Q: Which surface of the target does the binder cover? The target is a helix-turn-helix protein from Lentisphaerota: MPHPIRHQTVVLIGKLLHPLTESNLIPFPEYREIIAQLKHLAAQGTPVPNVVPKLVDMNEAAQMLGVSLANFKKLEPQLPFKRKMVGHAVRFRNTDIIHYILASDESSQTE

The binder starts as this antibody Fv: VH: DVQLQESGPSLVKPSQTLSLTCSVTGDSNTDSLISWIRKFPGNRLEYMGYVWPLDLTFYNPSLKSRISITRDTSKNQYYLDLNSVTTEDTATYYCANSDTGYWGQGTLVTVSA VL: DIVLTQSPATLSVTPGNSVSLSCRASQSVSKYLHWYQQKSHESPRLLIKYADILDSGIPSRFRGRGRGTRFRLSINSVETEDFGMYFCQQTYSPTYTFGGGTKLEIK

Structure prediction before any mutation:
């Protein structure tokens, strides 16, 4: 996983980039968005991919993890995210699966 | 929802410092850009400056040697100091959340001998 | 500084008629142009953000358009509560600026 972005580094970047907004080299709204994203990364530690949230079935969830359906069923109690029921159908948020894929192996604890 | 309210003196003598407080209620978000704006007689609006998270401040160049904007996030209060005022600083002073477009009610400050 | 020029300075209208207000920027502000209304003895109220997006709770008779240097605020079928001052504001530069305002008054 990438080295954590410190809050102090975001502050330094903000101060260094601000003069570029005064000369219109960077539009001020873009500067504000850059700083907001950097603050988010410093708080979260890991970027989240830009994906459309949707609910996937158990087969697709297994495919996203690169395991068989049978292995997914064995792994599910150990995964850090929960199933979602839509009527009788078992579903999973694709973004939960992506967060799990992106997490470092040492942050994944079995319970 | 979010409310902003300006407070401070309504009359200040020339050469003194004008000091105003903006109290923000109904929102504890400290990431907002809080600004000071003034409206002169004749309806001209002037953006004075802001304080933004990371202690980034900006002051309108026309005021740069006389203005200070600070904050106390524990009290959710924002402060304006304008030094060496003249009668040309007579105006209605507003604080505003420039991200939401909410303004306080404004306070009229008259600079007069 | 980015100068915003509003015209006309005063616009007289009979309620029920439609009007259009102009704001011109001295350089491009892309879509970062906003419209405020200020009635007598009230604080400014945000009407339109980012050139053409109505703020929450603003009646649909208000409409913004434009990009770059030329912007307009339209009011379809003016109501008596619409009379007052209208200001444009840009947030493209860190020195936010306002136009000089257009006074909308009863004819």
């Amino acid at each position: 996983m990438p080295h954590p972005i410190r809050h102090q580094t975001v502050v330094l970047i903000g101060k260094l980039l601000h003069p570029l907004t005064e000369s219109n080299l960077i539009p001020f709204p873009e500067y504000r968005e850059i700083i907001a994203q950097l603050k988010h990364l410093a708080a979260q530690g890991t970027p989240v991919p830009n994906v459309v949230p949707k609910l996937v079935d158990m087969n697709e969830a297994a495919q996203m993890l690169g395991v068989s359906l049978a292995n997914f069923k064995k792994l599910e109690p150990q995964l850090p995210f929960k199933r979602k029921m839509v009527g009788h159908a078992v579903r999973f948020r694709n973004t939960d699966i992506i967060h799990y894929i992106l997490a470092s192996d040492e942050s994944s604890q079995t319970e | 929802d979010v409310q902003l309210q300006e407070s401070g003196p309504s009359l200040v003598k020339p050469s003194q410092t004008l000091s105003l407080t903006c109290s923000v209620t109904g929102d504890s978000n400290t990431d907002s850009l809080i600004s000071w704006i003034r409206k002169f007689p004749g309806n001209r609006l002037e953006y004075m400056g802001y304080v933004w998270p990371l202690d980034l401040t900006f002051y309108n160049p026309s005021l740069k040697s006389r203005i200070s904007i600070t904050r106390d996030t524990s009290k959710n209060q924002y402060y304006l100091d304008l030094n060496s005022v003249t009668t040309e600083d007579t105006a209605t002073y507003y604080c505003a959340n420039s991200d939401t477009g909410y303004w306080g009610q404004g306070t009229l400050v008259t600079v007069s001998a | 500084d980015i100068v915003l020029t509003q015209s006309p300075a005063t616009l007289s209208v009979t309620p029920g008629n439609s009007v259009s207000l102009s704001c011109r920027a001295s350089q491009s502000v892309s879509k970062y142009l906003h419209w405020y209304q200020q009635k007598s003895h009230e604080s400014p109220r945000l009407l339109i953000k980012y050139a053409d997006i109505l703020d929450s709770g603003i009646p649909s008779r208000f409409r913004g358009r434009g990009r770059g240097t030329r912007f307009r605020l339209s009011i379809n079928s003016v109501e008596t509560e619409d009379f007052g001052m209208y200001f444009c504001q840009q947030t493209y530069s860190p020195t936010y600026t306002f136009g000089g305002g257009t006074k909308l008054e009863i004819k």

A: It covers a mostly helical surface, from V10 to K39. The heavy chain lies against V10, V11, G14, K15, H18, Y31 and I35, while heavy D31 and heavy D99 form salt bridges with K39 and R32. The light chain meets T21, E22, P27 and P29, and both chains touch F28.

Numbering is sequential along each chain, and residues not marked heavy or light are the target's. Every structure and effect on binding here is a computational prediction, not a measurement. Each variant is built on the best design so far, the reference, and compared with it.

Q: Does a variant with L to F at heavy position 56 and D to L at heavy position 99 bind less well than the starting design?

A: Yes, it is predicted to bind less well. Heavy L56 rests on G14 and K15, and heavy D99 pairs with R32. Leucine cannot keep that charge pairing, but the variant has no reliable modelled placement, so its contacts are unknown and neither edit can be singled out.

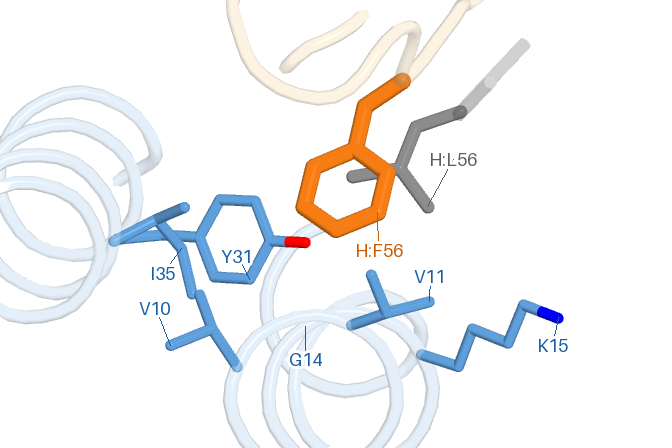
L to F at heavy position 56 near G14 and K15, with the old side chain gray, the new one orange and target residues blue. In every panel, a dashed line is a polar contact in that particular model; only those that persist from model to model count as bonds in the text.

Q: What consequence does L to F at heavy position 54 have for binding?

A: Predicted binding becomes stronger. The leucine contacts V10, V11 and K39; the phenylalanine keeps all three and also reaches H7. The larger ring probably covers the two valines and the hydrocarbon stretch of the lysine more fully. This variant becomes the reference.

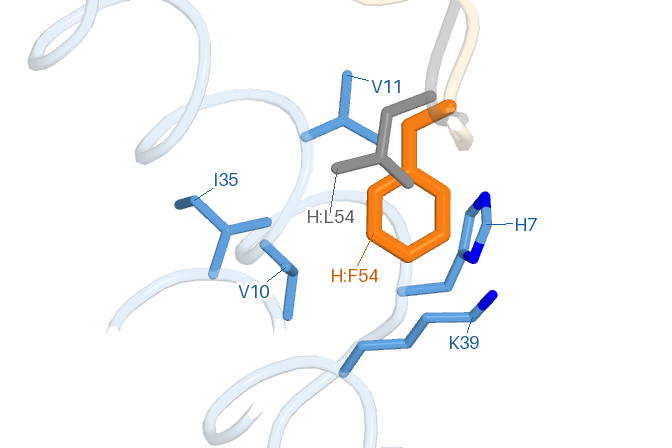
L to F at heavy position 54, with H7, V10, V11, I35 and K39.

Q: With P to L at light position 94 and Y to F at light position 96, is the complex more or less stable?

A: Much more stable, as modelled. Light L94 keeps the proline's contacts with T21, E22 and F28, gives up H18, and adds a backbone hydrogen bond to N24. Unlike proline, leucine has a backbone NH and more freedom to adjust, which may help. Light F96 sits against F28 as the tyrosine does.

Elsewhere, H18 trades heavy F58 for heavy L56, heavy W52 gains contact with Y31, and light Y92 with P29. The improvement belongs to the pair of edits, and both carry forward.

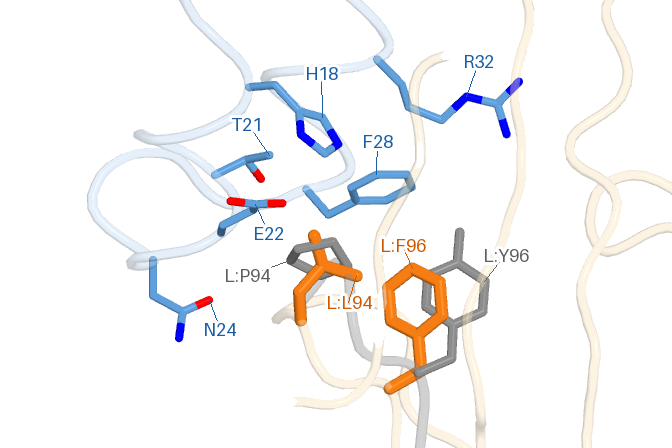
P to L at light position 94 and Y to F at light position 96, with T21, E22, N24 and F28.

Q: Take W to Y at heavy position 52, P to V at heavy position 53, L to I at heavy position 56 and T to P at light position 95. Do they weaken binding?

A: No, they are predicted to strengthen it. Heavy Y52 loses the tryptophan's contact with I35 but stays against Y31 and R32, and adds a hydrogen bond to R32. Heavy V53 grazes I35 and K39, where the proline grazes only K39. Heavy I56 covers G14, K15 and H18 like the leucine, and light position 95 has no lasting contact either way. Heavy F54 slips off H7. No one edit can take the credit, and all four enter the reference.

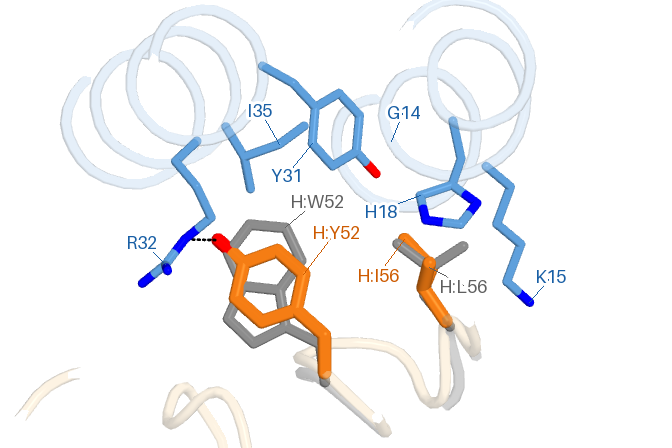
L to I at heavy position 56 and W to Y at heavy position 52, with G14, K15, H18, Y31, R32 and I35.

Q: Is a variant with Y to M at heavy position 52, F to L at heavy position 54, I to L at heavy position 56 and L to P at light position 94 predicted to strengthen or weaken binding?

A: To weaken it greatly. Heavy M52 adds contact with F28 but lacks the hydrogen bond to R32. Heavy L54 holds only V11, losing V10 and K39, while heavy L56 keeps the isoleucine's partners. Light P94 loses E22 and the bond to N24. Several losses coincide, so their shares are unclear. The reference stands.

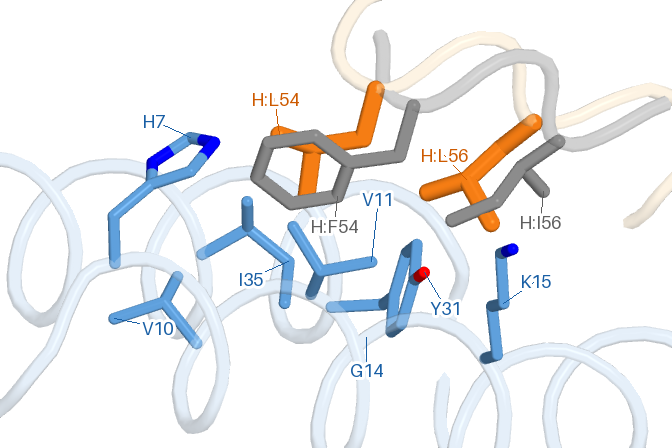
F to L at heavy position 54 and I to L at heavy position 56, with V10, V11, G14 and K15.

Q: Does the variant with T to Y at heavy position 57 bind less well?

A: No, about as well in the prediction. The threonine only brushes H18 and E22, and the tyrosine only H18, so the ring seems to find little to engage. The edit is not kept.

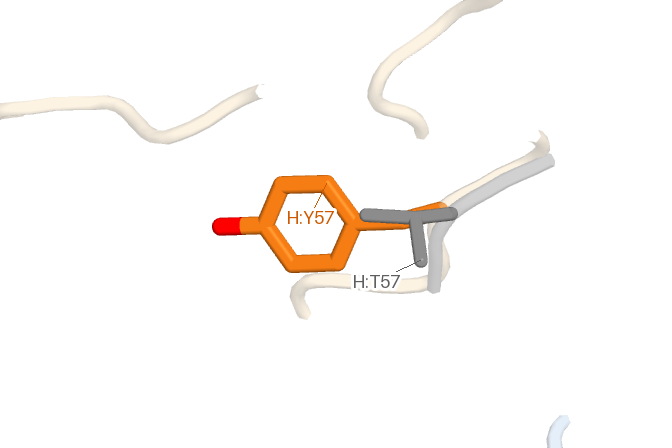
T to Y at heavy position 57, with no target residue close enough to be drawn.

Q: What does L to Y at light position 94 do to binding?

A: Computed binding becomes much weaker. Yet the tyrosine touches the same T21, E22 and F28 and keeps the backbone bond to N24, so the contacts do not explain the drop. A long, rigid ring may fit this spot less comfortably than leucine, which stays.

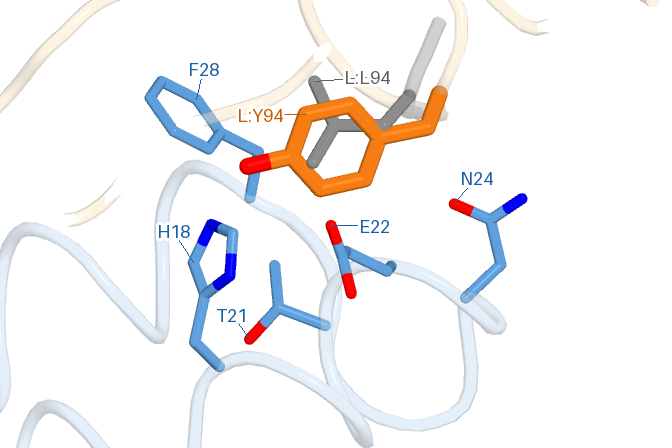
L to Y at light position 94, with H18, T21, E22, N24 and F28.

Q: Would D to Y at heavy position 99 and F to E at light position 96 make the complex more or less stable?

A: Less stable, by prediction. The salt bridge from heavy D99 to R32 gives way to a glancing touch, and heavy Y52 loses R32 too, though it gains I35. Light E96 hardly reaches F28, and a carboxylate is a poor substitute for a ring beside that nonpolar side chain. Either edit could be responsible, and neither is kept.

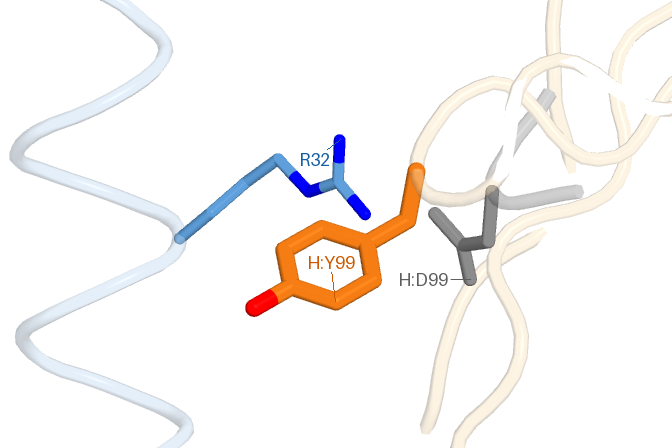
D to Y at heavy position 99, with R32.

Q: Does Y to M at heavy position 52 weaken binding on its own?

A: No, predicted binding looks unaffected. Methionine still lies against Y31 and R32 without the hydrogen bond, while heavy L33 picks up R32 and heavy F54 picks up H7. The bond therefore seems dispensable, and this edit alone does not explain the large drop in the earlier variant containing it. The reference keeps its tyrosine.

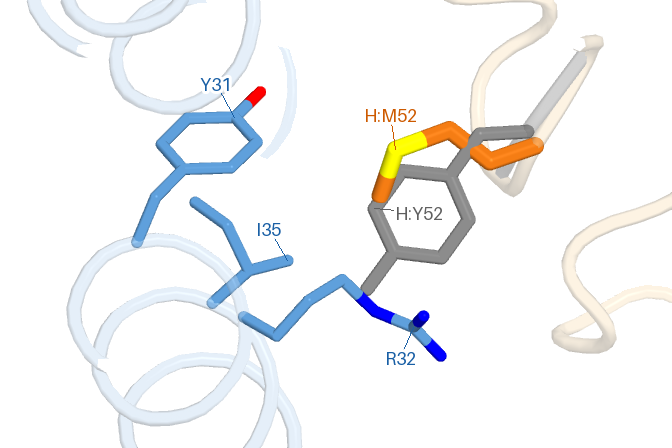
Y to M at heavy position 52, with Y31, R32 and I35.

Q: Are F to Y at heavy position 54, F to L at heavy position 58, D to R at heavy position 99 and L to Y at light position 94 expected to strengthen or weaken binding?

A: They are expected to weaken it sharply. No dependable pose emerges, so the fate of the old contacts, including heavy F58 on E22, is unknown. Light Y94 is already costly alone, and heavy R99 could repel R32 where the aspartate attracts it. The other two edits cannot be judged, and none is adopted.

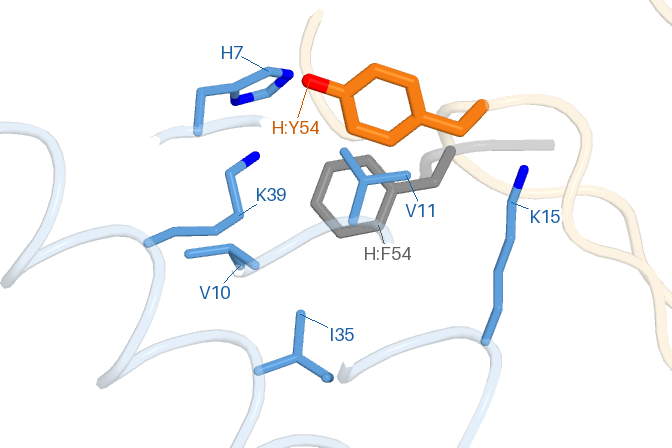
F to Y at heavy position 54, laid onto the reference's pose, with V10, V11, I35 and K39.

Q: Does the variant with F to L at heavy position 54 and S to K at light position 93 bind less well?

A: Yes, far less well in the prediction. Heavy L54 touches H7 and V11 but loses V10 and K39. Light K93 presses on N24, which the serine only skims, and the bond from light L94 to N24 disappears. The drop fits the earlier preference for phenylalanine at heavy position 54, though the lysine may contribute. The reference is unchanged.

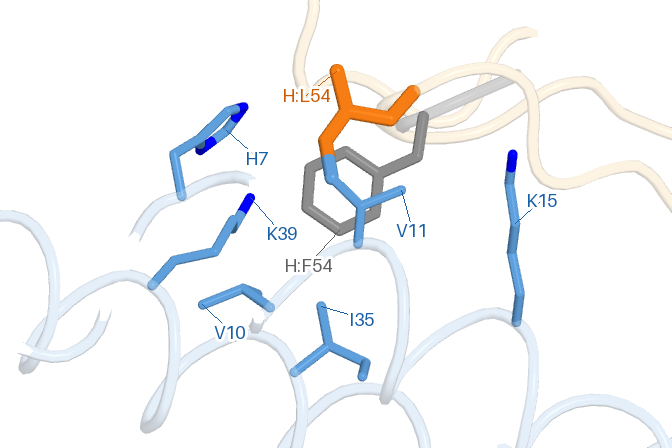
F to L at heavy position 54, with H7, V10, V11 and K39.

Q: What follows for binding from Y to W at light position 92 and F to P at light position 96?

A: Predicted binding is essentially unchanged. Light W92 keeps the tyrosine's contacts with P27 and P29 and its backbone-to-backbone hydrogen bond with F28. Light P96 no longer holds F28, so that ring contact appears expendable, unless the tryptophan or small gains along the heavy chain compensate. Neither edit carries forward.

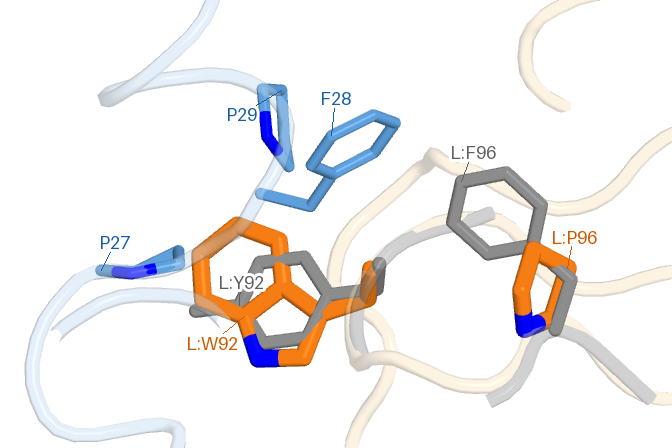
Y to W at light position 92 and F to P at light position 96, with P27, F28 and P29.

Q: With Y to L at light position 92 and S to V at light position 93, is the complex more or less stable?

A: About equally stable, as computed. Light L92 loses P27 but keeps P29 and the backbone bond with F28, which needs no particular side chain. Light V93 settles against N24, and light L94 loses its bond there. That bond thus seems replaceable, and its loss alone may not explain the drop with light K93. The reference stays.

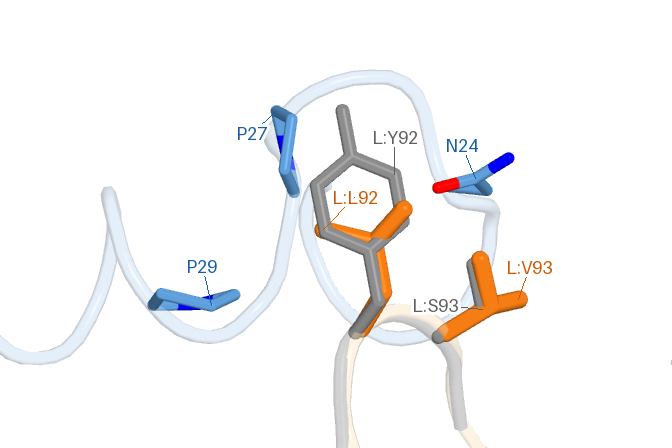
Y to L at light position 92 and S to V at light position 93, with N24, P27 and P29.

Q: Do F to L at heavy position 54, D to Y at heavy position 99, Y to F at light position 32 and F to V at light position 96 weaken binding?

A: Yes, the predicted loss is large. The edits alter residues facing the valine patch, R32, P29 and F28, respectively, but the variant's placement is too uncertain to show new contacts. Both heavy edits appear in other weaker variants, making them plausible suspects. All four are set aside.

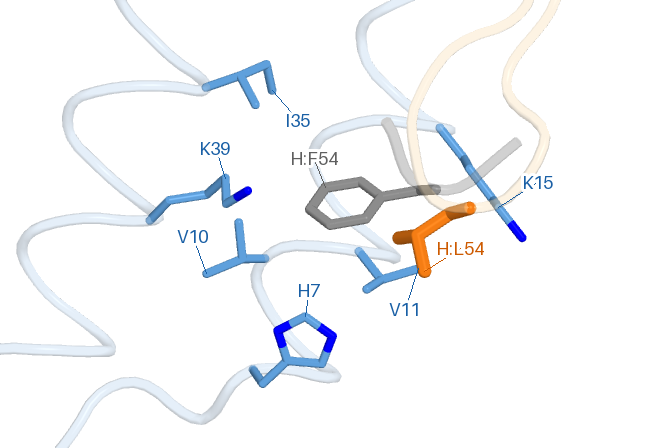
F to L at heavy position 54, laid onto the reference's pose, with V10, V11, I35 and K39.

Q: Is N to D at heavy position 29 predicted to strengthen or weaken binding?

A: Neither; predicted binding stays about the same. Neither residue keeps a contact with the target, so the added charge apparently has no partner. The edit is not retained.

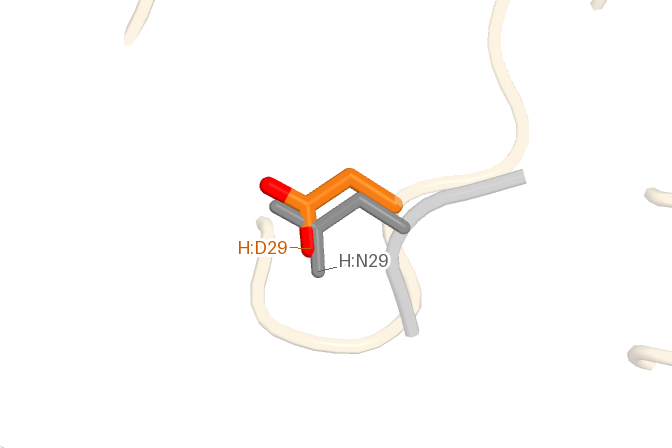
N to D at heavy position 29, with no target residue near enough to be shown.

Q: Which design comes out best overall?

A: The one carrying heavy Y52, V53, F54 and I56 with light L94, P95 and F96. Its interface is modelled with confidence, and it is predicted to bind far better than the start: VH: DVQLQESGPSLVKPSQTLSLTCSVTGDSNTDSLISWIRKFPGNRLEYMGYVYVFDITFYNPSLKSRISITRDTSKNQYYLDLNSVTTEDTATYYCANSDTGYWGQGTLVTVSA VL: DIVLTQSPATLSVTPGNSVSLSCRASQSVSKYLHWYQQKSHESPRLLIKYADILDSGIPSRFRGRGRGTRFRLSINSVETEDFGMYFCQQTYSLPFTFGGGTKLEIK

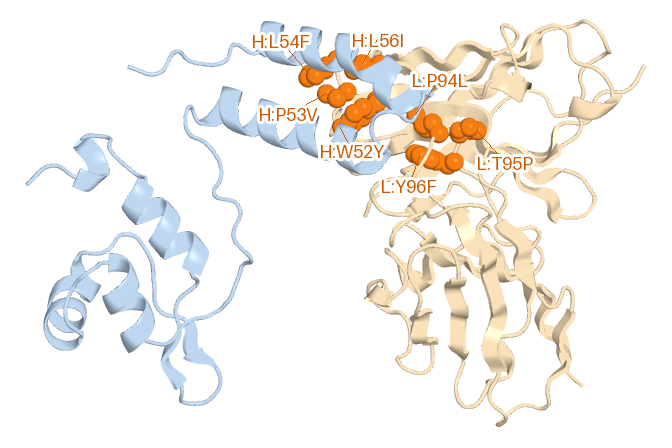
The final complex, with the target pale blue, the binder pale orange and side chains that differ from the start as orange spheres.

Q: What does this target want from a binder?

A: The predictions favor phenylalanine at heavy position 54, over V10, V11 and K39, and leucine at light position 94, among T21, E22 and F28. They also favor keeping heavy D99 opposite R32: every variant replacing it fares worse, though each carries other edits. Heavy D31 on K39 and heavy L33 and Y50 on F28 are part of the modelled interface but are never varied.

Heavy I56 supplies an aliphatic cover for G14, K15 and H18. Heavy position 52 accepts tyrosine or methionine against Y31 and R32, and light position 92 keeps its backbone bond to F28 with tyrosine, tryptophan or leucine. The predictions argue most clearly against tyrosine at light position 94 and leucine at heavy position 54, and more tentatively against losing the negative charge beside R32 or placing one beside F28.